# Nanobody replacements against a Synergistales nucleotidyl transferase

Target, a nucleotidyl transferase from Synergistales (possibly a single domain of it): MGDELAVILAGGLGTRLRRVVSDCPKSLAPIDGKPFLHWLFLFLRQKGIGQCVLLLGYKSEQIIEYCQNGEKWGLSIEYSLEPKPLDKGGALRYALPLIQKERFLFLNGDTLLDVNIEQMFYQSRKLDSDVLIALRKWPSIERTDPVEVDKQNRVLRFGNPSIKAGCDGHWLVNGGMYIVKRSILEPLPEGRLSWEKNVLPSLLNDGKDVYAFEAKGYFIDIGVPEDYEKSQMEIPQFINSLSS

Starting binder, a 126-residue nanobody (VHH): EVQLQASGGGLVQAGGSLRLSCAASGRTFSILTMAWFRQAPGKEREFVTAILTVIGSTSYTDSVKGRFTISRDNAKNTVYLEMNSLKPEDTAVYYCATRPYYSLRGEALSGLYDYWGQGTQVTVSS

Folding the sequences together gives this model.
Amino acid sequence: MGDELAVILAGGLGTRLRRVVSDCPKSLAPIDGKPFLHWLFLFLRQKGIGQCVLLLGYKSEQIIEYCQNGEKWGLSIEYSLEPKPLDKGGALRYALPLIQKERFLFLNGDTLLDVNIEQMFYQSRKLDSDVLIALRKWPSIERTDPVEVDKQNRVLRFGNPSIKAGCDGHWLVNGGMYIVKRSILEPLPEGRLSWEKNVLPSLLNDGKDVYAFEAKGYFIDIGVPEDYEKSQMEIPQFINSLSS
Amino acid sequence: EVQLQASGGGLVQAGGSLRLSCAASGRTFSILTMAWFRQAPGKEREFVTAILTVIGSTSYTDSVKGRFTISRDNAKNTVYLEMNSLKPEDTAVYYCATRPYYSLRGEALSGLYDYWGQGTQVTVSS
């Protein structure tokens, strides 16, 4: 049983999905007849996660009723319900009383990214990083946060559109999964706060230790209607392949 | 956003029983932990018990275990505290409180509770 903690942003509205899926939180959207969170929990459990904190907002009762204490996935699940929209960084800061680990995995509740989570924790501890960002190679910067790193994988710039593609025509882009040191949360202001637009740039400006880790595996974002359609076959196949 | 109304206090002899109620109104779906605290004259407010509202997991301070029982009626958004075998040292103003965390972690820390009811007096005579 894993002893690592994942903090999952699960309160997003399904605005783009409303044309195909109505009246449910995005994290509960059906994938091959089961909510997306079912598949995400199977993935996280396989990757050594034993504890989750879900950051909630919209239709939180449905999420709590489905997920309960996480026993059916071999997980221990706790919840933090934002009192008002706080954005990703603000929701994380608000949940600080529930975060009892020195380091934890932070991710969105509507994406899957195949990355070696165990190795990410190891590297974060070895480097004593404040944040370790999973990156993907992608042939476009549209709707992404491009990232520039040095030879030691230290993040130099985040989200700057002037960042150039590598020789292969690809950028390193934000994969949306992080190992975070709890101590960076304590000085953050309470209230509305963007993780990508406020917290990460502030850490870089303050000279904090932000490093990168390249993910080379499967990625899908069910918040995108085309990806949601593909996910009906792709996600079960991917998750089943982990058991082999 | 959440309003809490505690009731059911009164005067009772040692060994007796009382049932306190805490009715919630307003944004009740945000109530994930309900707790009772109490404050005796001249003392700091102290934790008594808490309940997680969906699964019903509970925590009790040691001095009330076996004598007090917290429960919830989800249909009425009401939490109850059954107090049996009451002792004079249970004399206090009892407060209910709620927070939007679904966890018993830190349940005894009054600073983690966002909404508080008016107190209800419990007096236990010798």

The site centred on the target's E78–L81 strand. On one side lay helical residues E61, I64 and E65, with loop residues Y58 and Q68; on the other lay helical Y94, P97 and L98, with loop residues P83 and Q100. The binder's CDR3 paired with the strand and reached the Y94 side, while CDR1 and CDR2 met the I64 side. Numbering is sequential along each chain and follows no antibody scheme.

All structures and outcomes here were computed predictions, not laboratory measurements. Each trial made a replacement in the incumbent, the best binder so far, and was judged against it.

## 1. Y101->M

Within the binder's CDR3, Y101->M decreased predicted affinity for the target. The tyrosine had rested against target S80, Y94, P97 and L98 and hydrogen-bonded to the Y94 backbone. The methionine variant could not be placed reliably, so its contacts were unknown. A flexible chain may have been a poor substitute for the broad ring, and Y101 stayed.

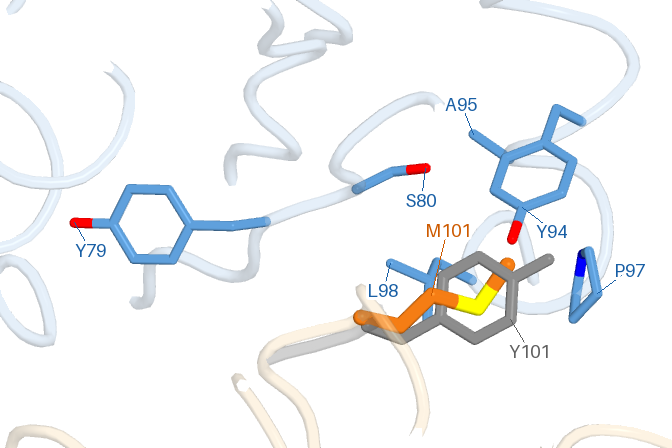
Binder Y101->M, with the old side chain in gray, the new in orange, and target Y79, S80, Y94, A95, P97 and L98 in blue. Each close-up shows one of several predicted models, with close polar atoms joined by dashes; the text goes by what most predictions agree on, which may be fewer bonds.

## 2. Y102->I

The computed verdict on Y102->I, in CDR3, was an equivalent binder. Both residues lay against target Y79 and formed a backbone-to-backbone hydrogen bond with it. Isoleucine also reached target I64, but binder L32 lost its own contact there, so gain and loss may have cancelled. The incumbent was unchanged.

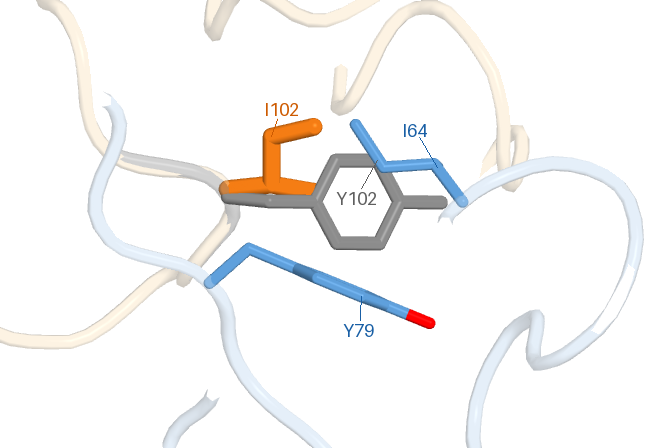
Binder Y102->I with target I64 and Y79.

## 3. V54->I

Swapped into the incumbent's CDR2, V54->I did not alter modelled binding. Valine had touched target I64, and the larger isoleucine touched E61 as well. Extra hydrocarbon beside a charged glutamate probably offered little, and V54 was retained.

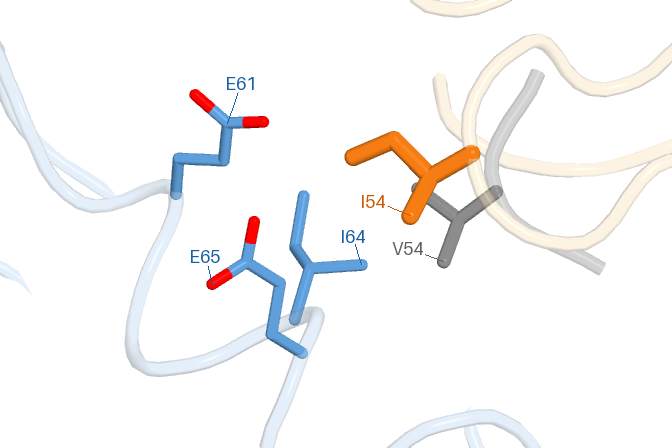
Binder V54->I with target E61, I64 and E65.

## 4. P100->F

For the P100->F variant, binding was expected to be stronger than the incumbent's. Phenylalanine preserved this CDR3 position's backbone hydrogen bond with target L81 and its contacts with L81 and Y94, and extended to P83.

CDR1 contacts shifted too: binder S30 gained a hydrogen bond to target E61, binder I31 met target E61 and L81, and binder L32 left target I64. The benefit could have come from the ring, from lifting proline's backbone constraint or from these shifts. F100 was carried forward.

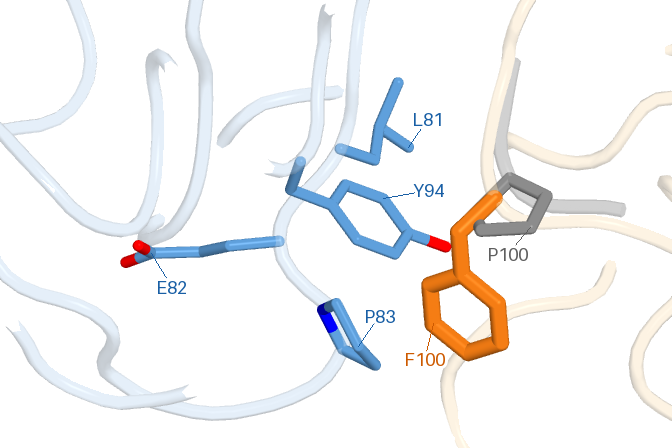
Binder P100->F with target L81, E82, P83 and Y94.

## 5. Y102->I

With Y102->I made again, now beside F100, the binder was predicted to bind better. Tyrosine and isoleucine both contacted target I64, Y79 and L81 and paired with the Y79 backbone, while binder I55 lost its contact with target Q68. These contacts did not explain the gain, although a compact, strand-favoring side chain may have suited the altered loop. I102 was adopted: a replacement that had been neutral helped once its neighbor changed.

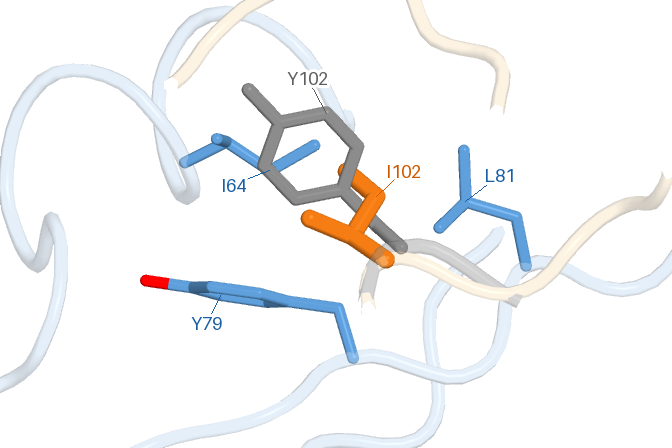
Binder Y102->I with target I64, Y79 and L81.

## 6. F100->E

The predicted affinity conferred by F100->E trailed the incumbent's by a wide margin. Phenylalanine had covered target L81, P83 and Y94, whereas the glutamate variant gave no trustworthy bound arrangement. A negative charge was plausibly costly on this largely nonpolar patch, close to target E82. F100 remained.

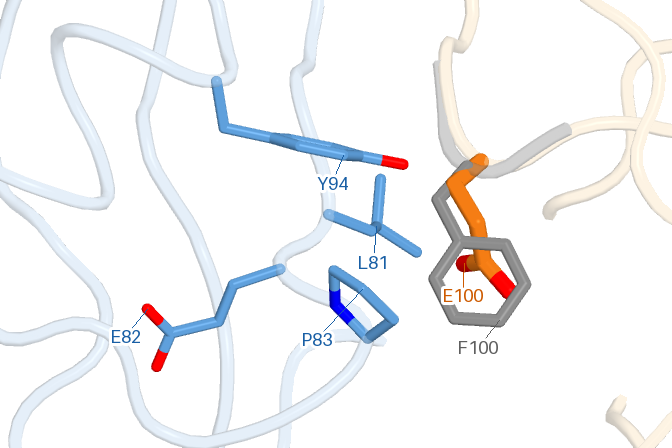
Binder F100->E with target L81, E82, P83 and Y94.

## 7. G106->T

Within CDR3, G106->T greatly increased predicted affinity. Glycine had made no lasting target contact, and threonine only grazed target P97 and L98. Elsewhere, binder V54 gained contact with target E65, and binder I55 with target I64 and Q68. Binder I31 left target I64, and binder S103 and R105 no longer leaned on target L98.

Threonine's own contacts seemed too slight for so large an effect. Replacing a flexible glycine may instead have steadied CDR3 and changed how the nanobody sat. T106 joined the incumbent.

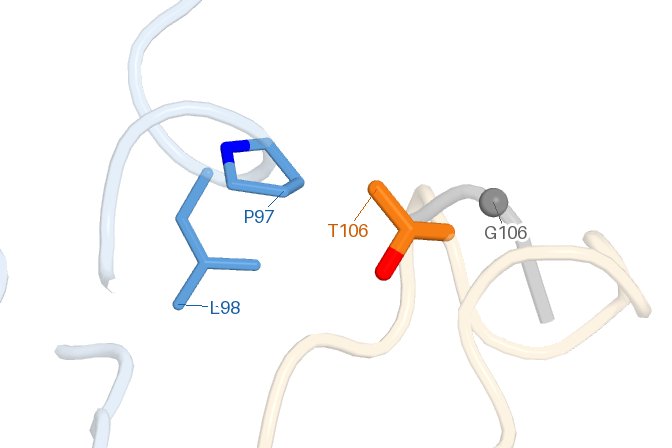
Binder G106->T with target P97 and L98.

## 8. F100->N

The computed verdict on F100->N was an improved binder. In this incumbent, phenylalanine had lain against target L81 and P83. Asparagine gave up that packing but kept the backbone bond with L81, and it both touched and hydrogen-bonded to target Y94. Binder S30 also settled against target L81. A neutral amide apparently suited Y94, offering a polar partner without glutamate's charge. N100 was carried forward.

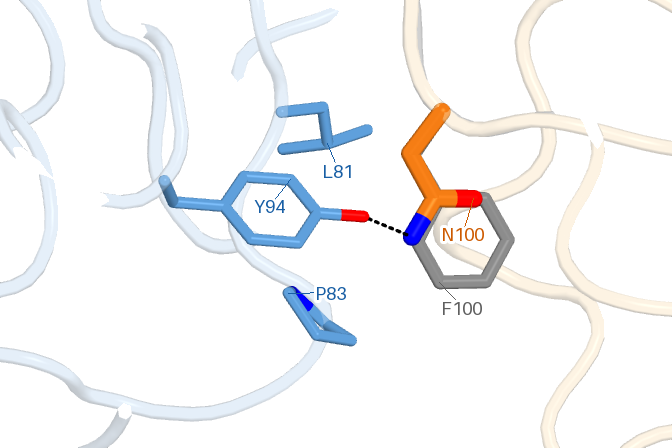
Binder F100->N with target L81, P83 and Y94.

## 9. L32->F

Swapped into CDR1, L32->F impaired modelled binding. Leucine had bridged target I64 and L81, but phenylalanine held no consistent contact. Binder S30 traded its contact with target L81 for a hydrogen bond to E61, and binder D114 lost its bond to target Y94. The ring was probably too bulky or rigid for leucine's space, and L32 stayed.

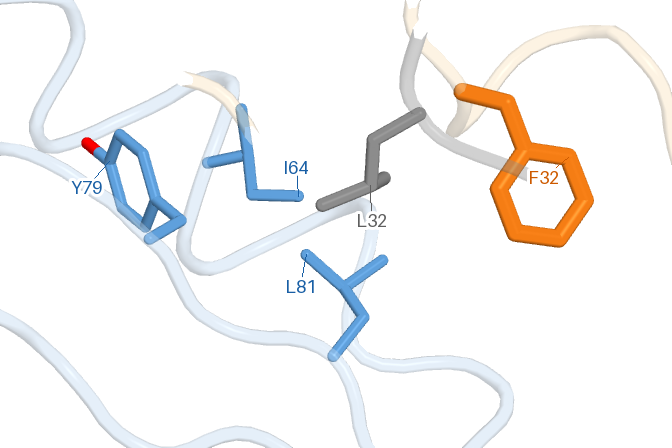
Binder L32->F with target I64, Y79 and L81.

## 10. Y101->F

For Y101->F, binding was expected to be on par with the incumbent's. Removing the hydroxyl cost the hydrogen bond to the target's Y94 backbone, and binder R105 lost a bond to target Q100. The ring still met target S80, Y94 and L98 and added P97, suggesting that it mattered more than the hydroxyl. The incumbent kept Y101.

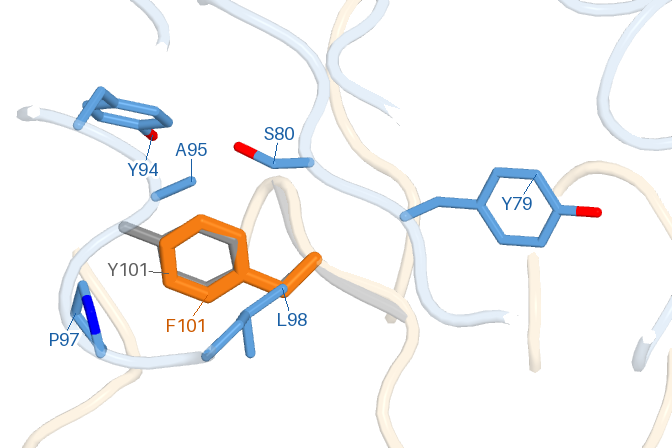
Binder Y101->F with target Y79, S80, Y94, A95, P97 and L98.

## 11. F29->S

With F29->S made in CDR1, the binder was predicted to bind equally well. Phenylalanine had rested on target Y58, while serine merely brushed target L81. The aromatic contact therefore appeared dispensable, but the replacement brought no gain and was not adopted.

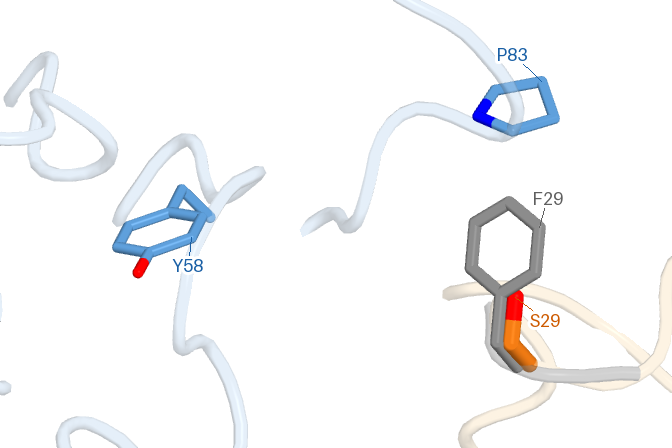
Binder F29->S with target Y58 and P83.

## 12. I102->Y

The modelled affinity conferred by I102->Y fell below the incumbent's. Tyrosine kept the contact and backbone bond with target Y79 but lost isoleucine's reach to I64, while binder L32 picked up target Y79. Losing I64 may have contributed, though isoleucine had also been preferred in trial 5, when both residues touched it. Its advantage seemed to depend on the surrounding loop. I102 stayed.

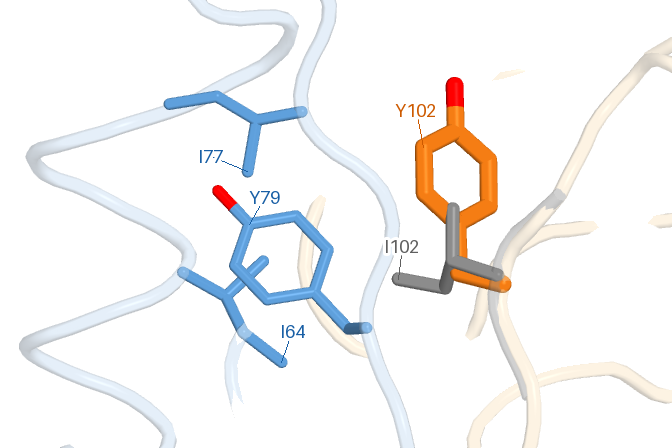
Binder I102->Y with target I64, I77 and Y79.

## 13. L104->K

Within CDR3, L104->K left predicted affinity unaltered. Leucine and lysine both only skimmed target E78, and the new positive charge formed no salt bridge. The position was probably too peripheral for its chemistry to matter much, and L104 was retained.

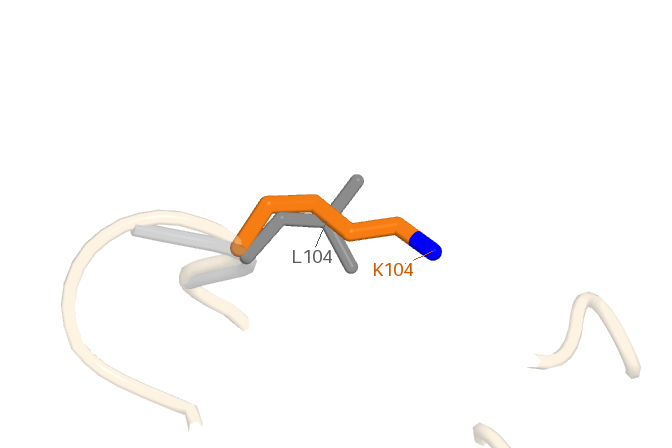
Binder L104->K, with no target residue near enough to be drawn.

## 14. N100->G

The computed verdict on N100->G was an equivalent binder. Glycine lost asparagine's interactions with target Y94 but preserved the backbone bond with L81. Binder R27 gained a hydrogen bond to the target's P83 backbone, and binder S30 left target L81. The new bond or glycine's backbone freedom may have compensated for the missing side chain. N100 remained.

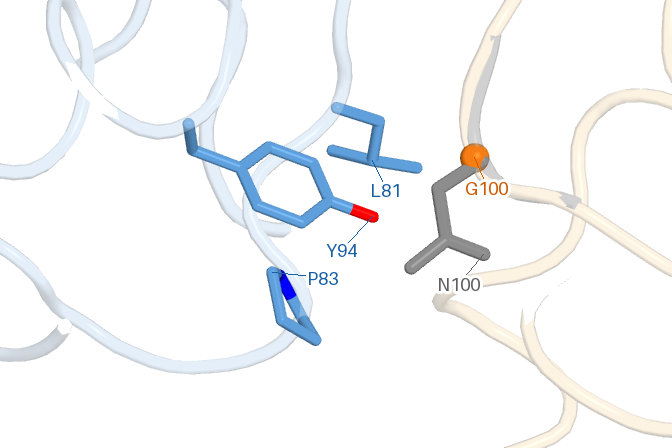
Binder N100->G with target L81, P83 and Y94.

## 15. D114->L

Swapped into the incumbent, D114->L made no difference to modelled binding. This CDR3 aspartate had hydrogen-bonded to target Y94, which leucine scarcely reached. The bond seemed to add little, as is common for polar contacts that compete with water. D114 was kept.

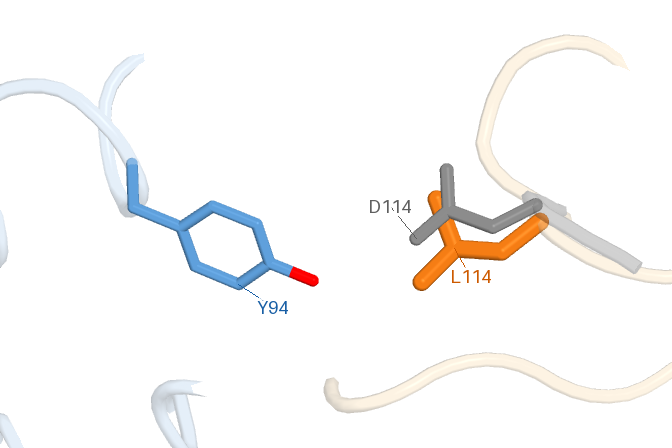
Binder D114->L with target Y94.

## 16. Y101->N

For Y101->N, binding was expected to be far weaker than the incumbent's. Asparagine held on to target L98 but lost tyrosine's contacts with S80 and Y94, including the bond to the Y94 backbone. Binder R105 disengaged from target Q100 and binder S30 from target L81, although binder N100 gained a hydrogen bond to the L81 backbone. Together with the methionine and phenylalanine results, this pointed to a need for an aromatic ring. Y101 stayed.

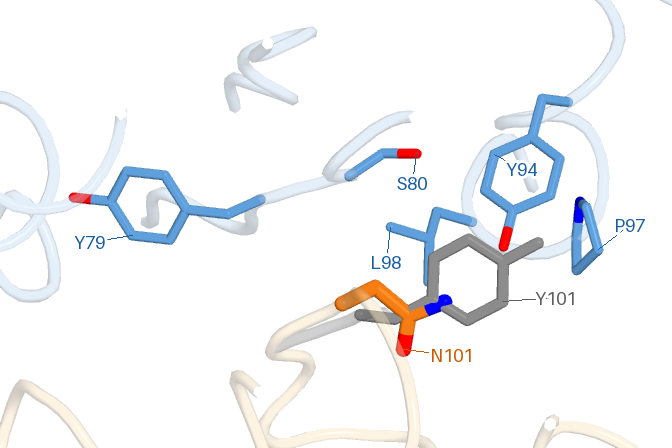
Binder Y101->N with target Y79, S80, Y94, P97 and L98.

## Final design and target preferences

The best design overall was the incumbent from trial 8: EVQLQASGGGLVQAGGSLRLSCAASGRTFSILTMAWFRQAPGKEREFVTAILTVIGSTSYTDSVKGRFTISRDNAKNTVYLEMNSLKPEDTAVYYCATRNYISLRTEALSGLYDYWGQGTQVTVSS

It differed from the start by P100->N, Y102->I and G106->T, all in CDR3. It was predicted to bind far better than the starting nanobody, and its interface was modelled with confidence.

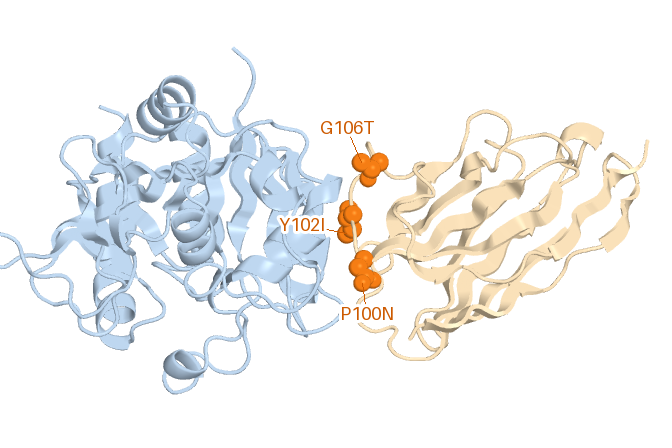
The final complex, with the target in pale blue, the binder in pale orange and side chains that differ from the start as orange spheres.

The predictions favored an interface built on binder positions 100–102, whose backbone paired with target L81 and Y79. Position 101 needed an aromatic ring, tyrosine or phenylalanine, against target S80, Y94 and L98. Position 100 did best with a small neutral residue, asparagine or glycine. Once P100 was gone, position 102 preferred isoleucine to tyrosine beside target I64 and Y79. Threonine was strongly favored over glycine at binder 106, despite little direct contact.

Around this core, the predictions favored leucine at binder 32 against target I64 and L81, and accepted valine or isoleucine at binder 54. Binder I55, S103, R105 and L112 also lined the interface, with R105 salt-bridged to target E78, but their importance was untested. Binder positions 29, 104 and 114 tolerated the replacements tried. The choices to avoid in the binder were glutamate at 100, loss of the ring at 101, a return to tyrosine at 102 and phenylalanine at 32.